A binder for this YjcQ family protein from Collinsella faced a chemically mixed, largely helical surface, on which charged and amide side chains lay among aliphatic and aromatic ones. The problem was to bury nonpolar surface without stripping water from polar groups that would then lack a partner.

The target had the sequence: MKRDDMPAVAYRVLRYIDACQKQGVSPDEGQAREAAGVADGYLATVLKALSSDGLVSGISVADYIDGTVGITFREARLTLAGAEYLCENGAMAKARAVAGVGFEAGVSTLVAALARAGGII

The starting design was a 67-residue minibinder: SDAMINELIEVLDELADEYEDEGLREQVDEFKRERDEIRRTGKNEKKNLAFLLFKLEDILDEFIDAN

Predicted complex (target, then binder):
């Protein structure tokens, strides 16, 4: 079960937006909801915080009179501060750092090194 | 992008074997099928590959944190 506290949800949302930027596409609202893995009310709170802190742009959150929320993406993207907040070059870079190997290590070498670091060999 | 996805799948596939993790193996098999379907149909390809990349990185990140 994935963590669903604010730091964890914020991290997944930022990671999804980053993945979209890597592919050269605008983030999709539906996929962002799926990436967050939480109800719209909590996601709206997270997105307000990210926008307020200047970590993302192009996201609007509307609170409706009936107590529901509207989330609209208009060219949602990370700001420079948002990219700095992630402070990672992706899960592969994290894996290599944990394994103690460089970018030149092949998959089998990386996996063997991860297993050693994890203590199963 | 397509190379990144393939590399992540290869890493996760080998990790599932090394750790004998059946749950991860099932997830990787689902990701392989998803990749192949996106490529076969070409429908919303860039958007769906971006989401697949996210999911693969998310699972690897969780695996590293747990192990």
């Amino acid at each position: 079960m994935k963590r669903d506290d604010m730091p964890a949800v914020a991290y997944r949302v930022l990671r999804y937006i980053d993945a979209c930027q890597k592919q050269g596409v605008s983030p999709d609202e539906g996929q962002a909801r799926e990436a967050a893995g939480v109800a719209d009310g909590y996601l709206a709170t997270v997105l307000k915080a990210l926008s307020s802190d200047g970590l993302v742009s192009g996201i609007s959150v509307a609170d409706y009179i009936d107590g529901t929320v509207g989330i609209t993406f208009r060219e949602a993207r990370l700001t420079l501060a948002g990219a700095e907040y992630l402070c990672e070059n992706g899960a592969m870079a994290k894996a290599r750092a944990v394994a103690g190997v460089g970018f030149e290590a092949g998959v089998s070498t990386l996996v063997a090194a991860l297993a050693r670091a994890g203590g199963i060999i | 992008s397509d190379a990144m996805i393939n590399e992540l799948i290869e890493v996760l596939d080998e990790l599932a074997d090394e750790y004998e993790d059946e749950g991860l193996r099932e997830q990787v098999d689902e990701f392989k099928r998803e990749r192949d379907e996106i490529r076969r149909t070409g429908k919303n390809e860039k958007k769906n590959l971006a989401f697949l990349l996210f999911k693969l990185e998310d699972i690897l990140d969780e695996f590293i944190d747990a192990n």

Structures and outcomes alike were computed rather than measured, with each mutation's effect inferred from the modelled interface. The starting binder met the target through its first and third helices, and each trial applied mutations chosen by a script to the running best.

In trial 1, E7F/Y19L, predicted affinity fell sharply. Binder E7 had formed a salt bridge with target R96 and rested on M92, while binder Y19 had hydrogen-bonded to the backbone of target L114. Neither replacement could make those polar bonds, but the variant could not be placed reliably, leaving its contacts unknown.

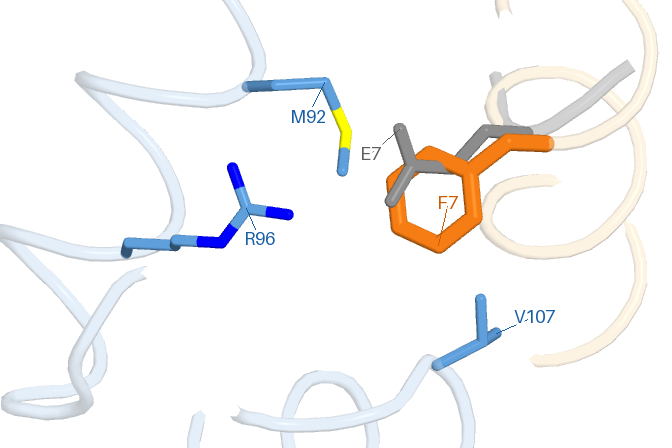
E7F overlaid on the earlier pose, with the old side chain in gray, the new one in orange and target M92, R96 and V107 in blue. Dashes in these pictures mark polar contacts in a single prediction; some don't hold up in repeat predictions, and the text doesn't count them.

Trial 2, K46V/L60F, was expected to reduce affinity greatly. Binder K46 had lain against target V25, and binder L60 against target A91 and M92. A phenyl ring may have fitted the leucine's space poorly, although no dependable pose emerged to show this.

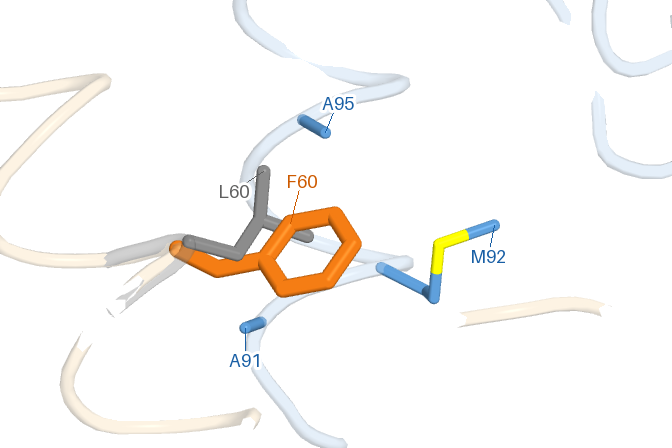
L60F overlaid on the earlier pose, beside target A91, M92 and A95.

With L8A/L53I in trial 3, predicted affinity fell. Shortening binder L8 removed its contact with target M92, and binder residue 53 moved from target A19 to Q23 and A117. The pose shifted and binder E7 lost target R96, suggesting that the new contacts did not repay those given up.

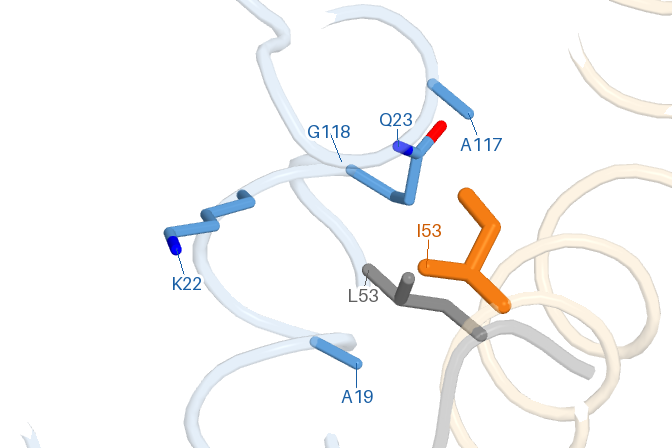
L53I among target A19, K22, Q23 and A117.

Trial 4 introduced L53F/D58G, which was expected to reduce affinity. In a shifted pose, binder F53 met target A117 instead of A19, and the glycine gave up the salt bridge to target K2. Glycine also tends to destabilize helices, so lost charge pairing, flexibility and altered packing were all plausible causes.

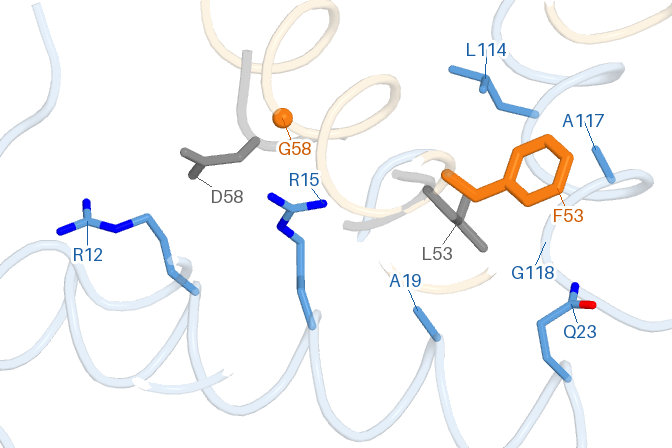
L53F/D58G with target R12, R15, A19 and A117.

Predicted affinity fell steeply with K46E/L60I in trial 5. The contacts at stake were again with target V25, A91 and M92, and the variant's placement was uncertain. Either the charge reversal or the β-branched side chain might have been responsible, since these binder positions again changed together.

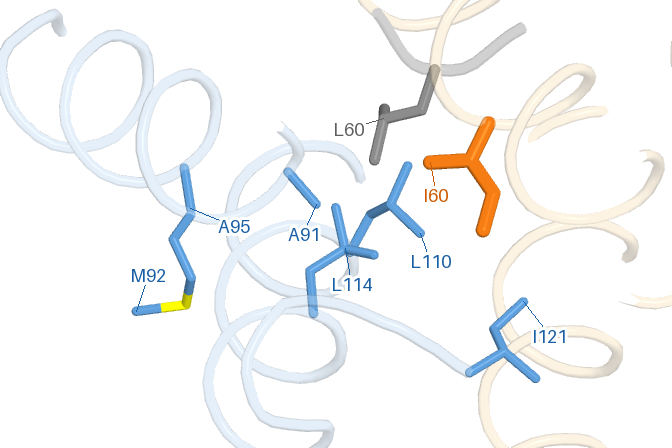
L60I near target A91, M92, A95 and L114.

In trial 6, N48K/E57W, predicted affinity rose. Binder E57 had touched target A91, whereas W57 also reached target R15, A117 and I121. Binder K48 kept no stable contact, forfeiting the asparagine's hydrogen bond to target Q31. An indole can cover both aliphatic groups and arginine, making it the likelier contributor, though it was not tested alone. The pose shifted, with binder E7 exchanging target R96 for R116, and both mutations entered the running best.

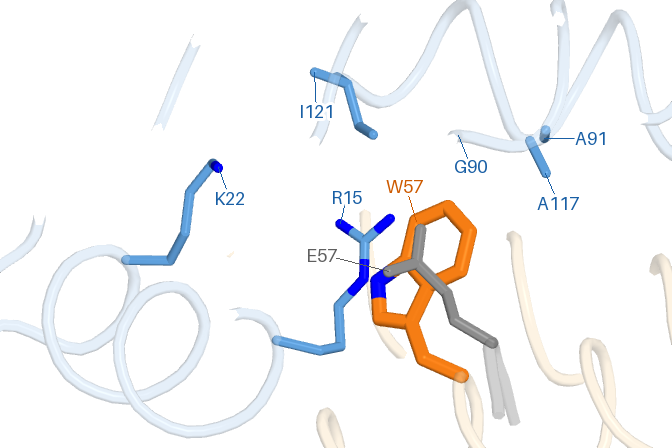
E57W with target R15, A91, A117 and I121.

The E14D/L15E pair of trial 7 was expected to reduce affinity markedly. Binder E14 had paired with target R116, and binder L15 had covered target T109, L110 and A113. Neither new residue held a consistent contact. Aspartate was perhaps too short for the salt bridge, and glutamate too polar for the leucine's patch.

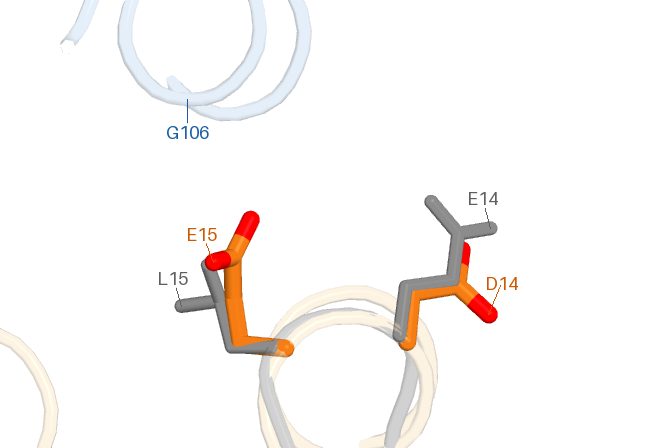
E14D/L15E near target G106, with the old binder overlaid on the new pose.

Trial 8 combined S1D/K47L, and predicted affinity fell by a wide margin. Binder S1 had only grazed the target, but binder K47 had formed a salt bridge with target D28 and leaned on Q31. Loss of that charge pair was a reasonable explanation, though the variant gave no trustworthy pose.

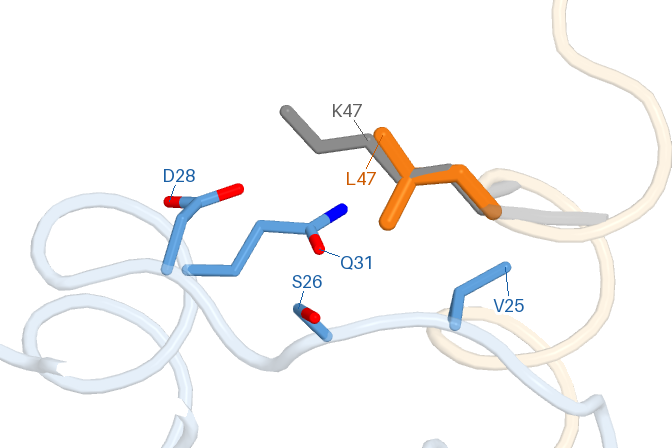
K47L overlaid on the earlier pose, beside target V25, D28 and Q31.

For V11W/E18Q in trial 9, predicted affinity fell sharply. Binder V11 had sat against target A113 and R116, whereas W11 met target L110, and binder residue 18 lost its packing against target T109. The pose moved and binder E7 parted from target R116, as might happen if the indole displaced the first helix.

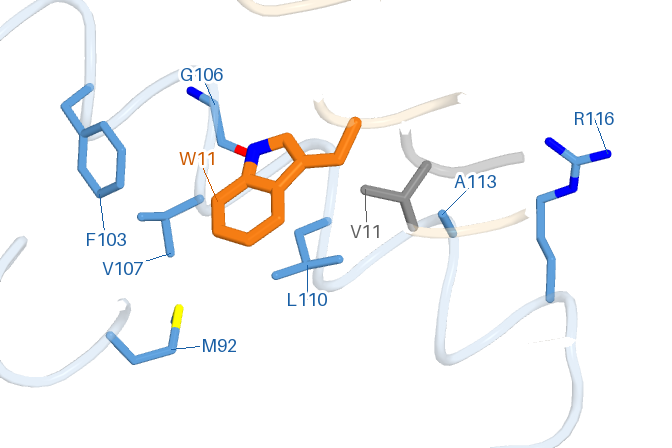
V11W among target V107, L110, A113 and R116.

Trial 10, F54W/D58N, was expected to reduce affinity substantially. Binder F54 had nestled among target R12, R15, Y16 and A35, while binder D58 had paired with target K2. No reliable complex was obtained, but the larger ring may have overfilled its site, and the amide could not preserve the salt bridge.

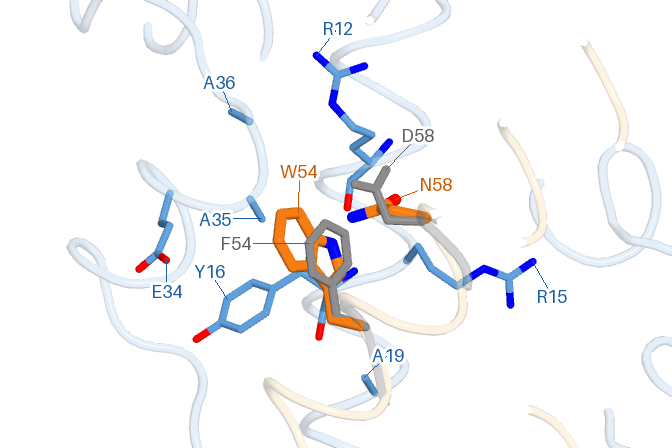
F54W/D58N overlaid on the earlier pose, with target R12, R15, Y16 and A35.

In trial 11, F51N/F54M brought a large fall in predicted affinity. Binder F51 had lain across target Y16, Q31 and E34, sharing the tyrosine with binder F54. Removing both rings probably dismantled a continuous packing surface, although the resulting arrangement could not be resolved.

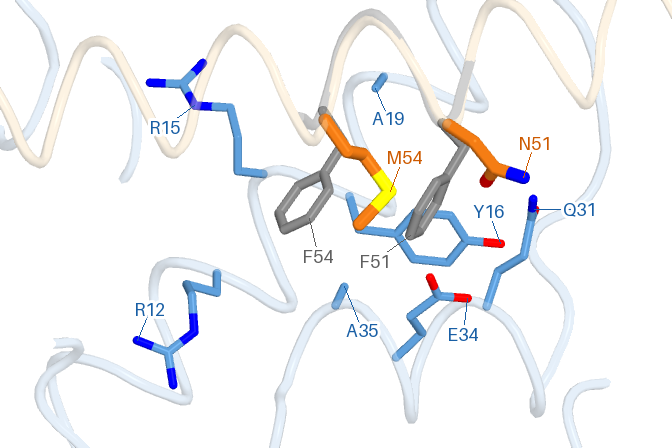
F51N/F54M overlaid on the earlier pose, with target R15, Y16, Q31 and E34.

Trial 12 tested L49K/L53Y, and predicted affinity fell. Binder residue 49 still only skimmed target Q23, and binder residue 53 still rested on target A19. The contacts did not explain the result.

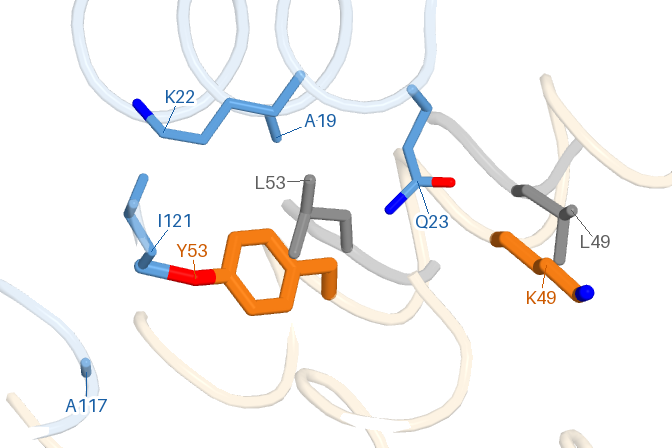
L49K/L53Y beside target A19, K22 and Q23.

Trial 13, M4E/E14F, was expected to enhance affinity. Binder M4 had touched target K22 and I120; the glutamate kept the lysine contact and added a salt bridge to it. Binder residue 14 traded its salt bridge with target R116 for packing against target V111 and I121. The pose shifted, bringing binder E7 into hydrogen bonding with target S108. Both new side chains appeared suited to their neighbours, so neither could be credited alone, and both were carried forward.

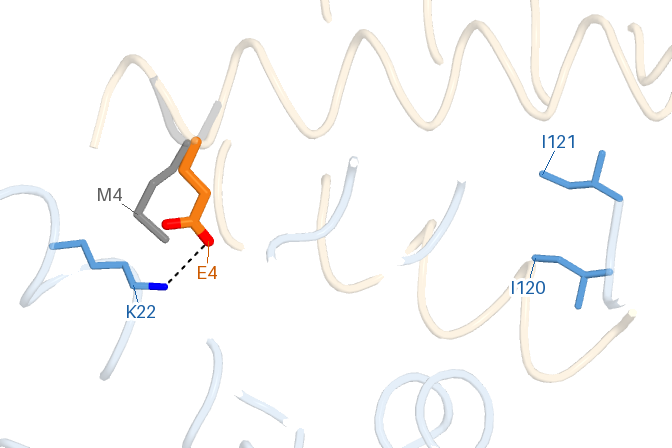
M4E with target K22, I120 and I121.

With F14Y/D58W in trial 14, predicted affinity fell. Binder Y14 did not retain the phenylalanine's contacts with target V111 and I121, possibly because its hydroxyl was costly to bury. Binder W58 lay against target K2 and R12 but could not replace the aspartate's charge pairing.

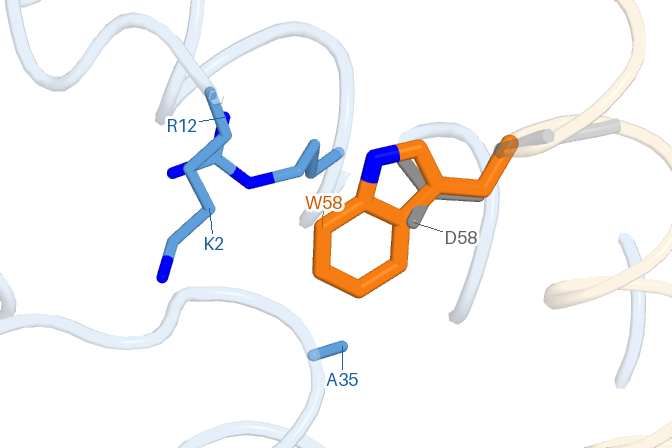
D58W beside target K2, R12 and A35.

E7F/L49E, in trial 15, was expected to reduce affinity greatly. Binder F7 reached target F103, V107 and L110 at the cost of hydrogen bonding to target S108. Binder E49 stayed against target Q23 and gained a hydrogen bond to it, while binder W57 lost target V107. The added contacts apparently failed to offset these losses.

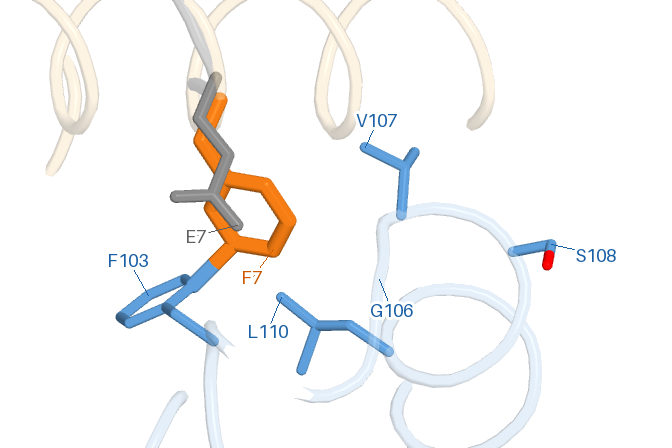
E7F among target F103, V107, S108 and L110.

Trial 16 introduced E7M/A50G, and predicted affinity fell steeply. Binder M7 lost the hydrogen bonding to target S108 and scarcely reached F103. Glycine removed the methyl group that binder A50 had set against target C20 and Q23. The pose shifted and binder V11 and W57 both left target V107, suggesting that both helices were disturbed.

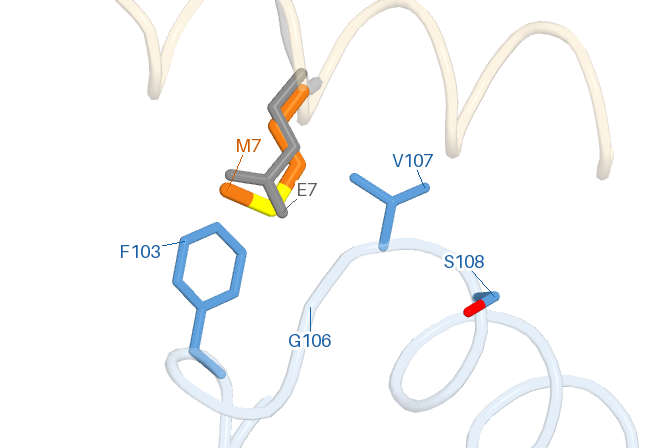
E7M near target F103, V107 and S108.

In trial 17, A50R/D58N, the fall in predicted affinity was large. Arginine was probably too bulky for the alanine's place against target C20 and Q23, and asparagine removed the charge facing target K2. Without a credible pose, both explanations remained conjectural.

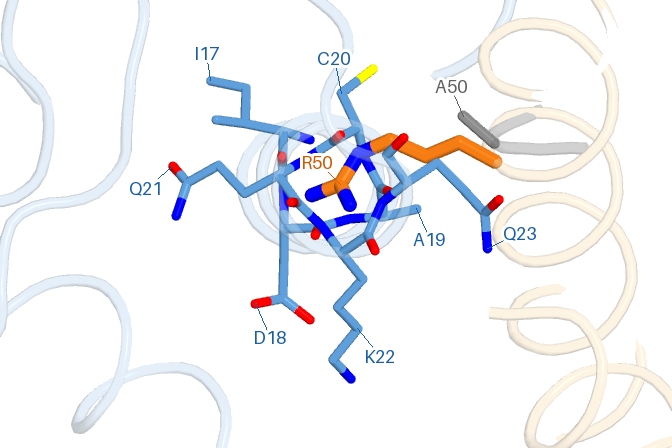
A50R overlaid on the earlier pose, beside target A19, C20 and Q23.

Trial 18, V11M/A50W, was expected to reduce affinity severely. Binder V11 had fitted against target V107, S108 and V111, and binder A50 against target C20 and Q23. Enlarging both compact residues may have held the helices away from the target, though no binding geometry could be assigned with confidence.

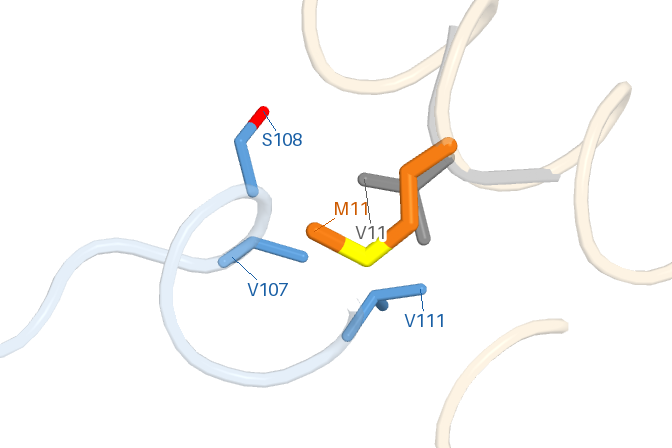
V11M overlaid on the earlier pose, with target V107, S108 and V111.

With D2T/I64V in trial 19, predicted affinity rose. Binder I64 had contacted target A91 and A95, whereas the smaller valine met target A91, K94 and L114, and binder L60 also gained target A91. Binder residue 2 went from brushing target Q23 to having no persistent contact. Closer seating of the third helix was a plausible cause, although D2T could also have contributed, and both mutations were kept.

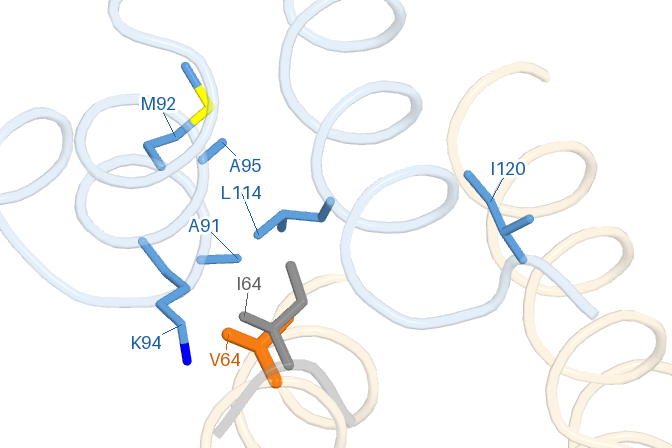
I64V among target A91, K94, A95 and L114.

The best design overall carried D2T/M4E/E14F/N48K/E57W/I64V, and its predicted affinity was far above that of the starting design.

Its sequence was: STAEINELIEVLDFLADEYEDEGLREQVDEFKRERDEIRRTGKNEKKKLAFLLFKLWDILDEFVDAN

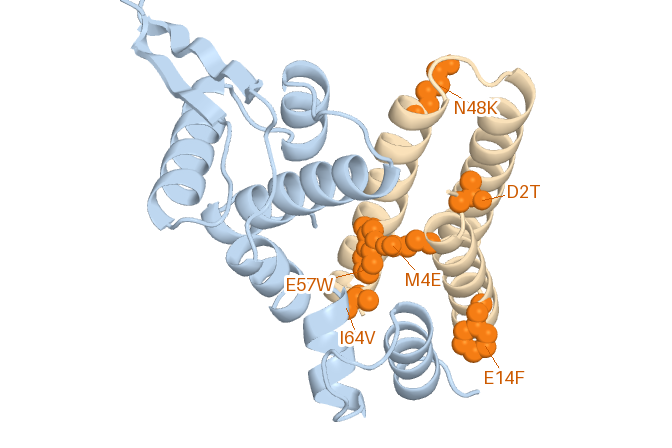
The whole final complex, with the target in pale blue, the binder in pale orange and the side chains that differ from the start as orange spheres.

Taken together, the predictions favored an interface built on the binder's third helix. Binder F51 and F54 supplied phenyl rings around target Y16, binder A50 placed a small methyl group against target C20 and Q23, and binder L53 covered target A19 and K22. Further along, binder W57 ended up against target R15, M92 and V107, while the aliphatic L60 and V64 of the binder gathered around target A91. Complementary charges flanked this packing, with binder D58 facing target K2 and binder E4 facing target K22, and the binder's lysines at 46 and 47 were retained. The first helix changed partners as the pose moved, so its contacts were less certain. There the predictions favored glutamate at binder position 7, near target S108, and the binder's nonpolar V11, F14 and L15 against target V111 and A115.

Because mutations always came in pairs, the evidence against any single one was indirect. The predictions nevertheless disfavored variants that put a hydrophobic residue at binder position 7, removed the acid at 58, enlarged V11, charged L15, or replaced A50 with either glycine or a bulky residue. The same held for exchanging binder L53 or L60 for isoleucine or an aromatic residue, and for altering F14, F51 or F54. Added bulk was thus no general route to higher predicted affinity: the favored binder had new rings at 14 and 57, kept compact side chains at 11, 50 and 64, and offered acids to target K2 and K22.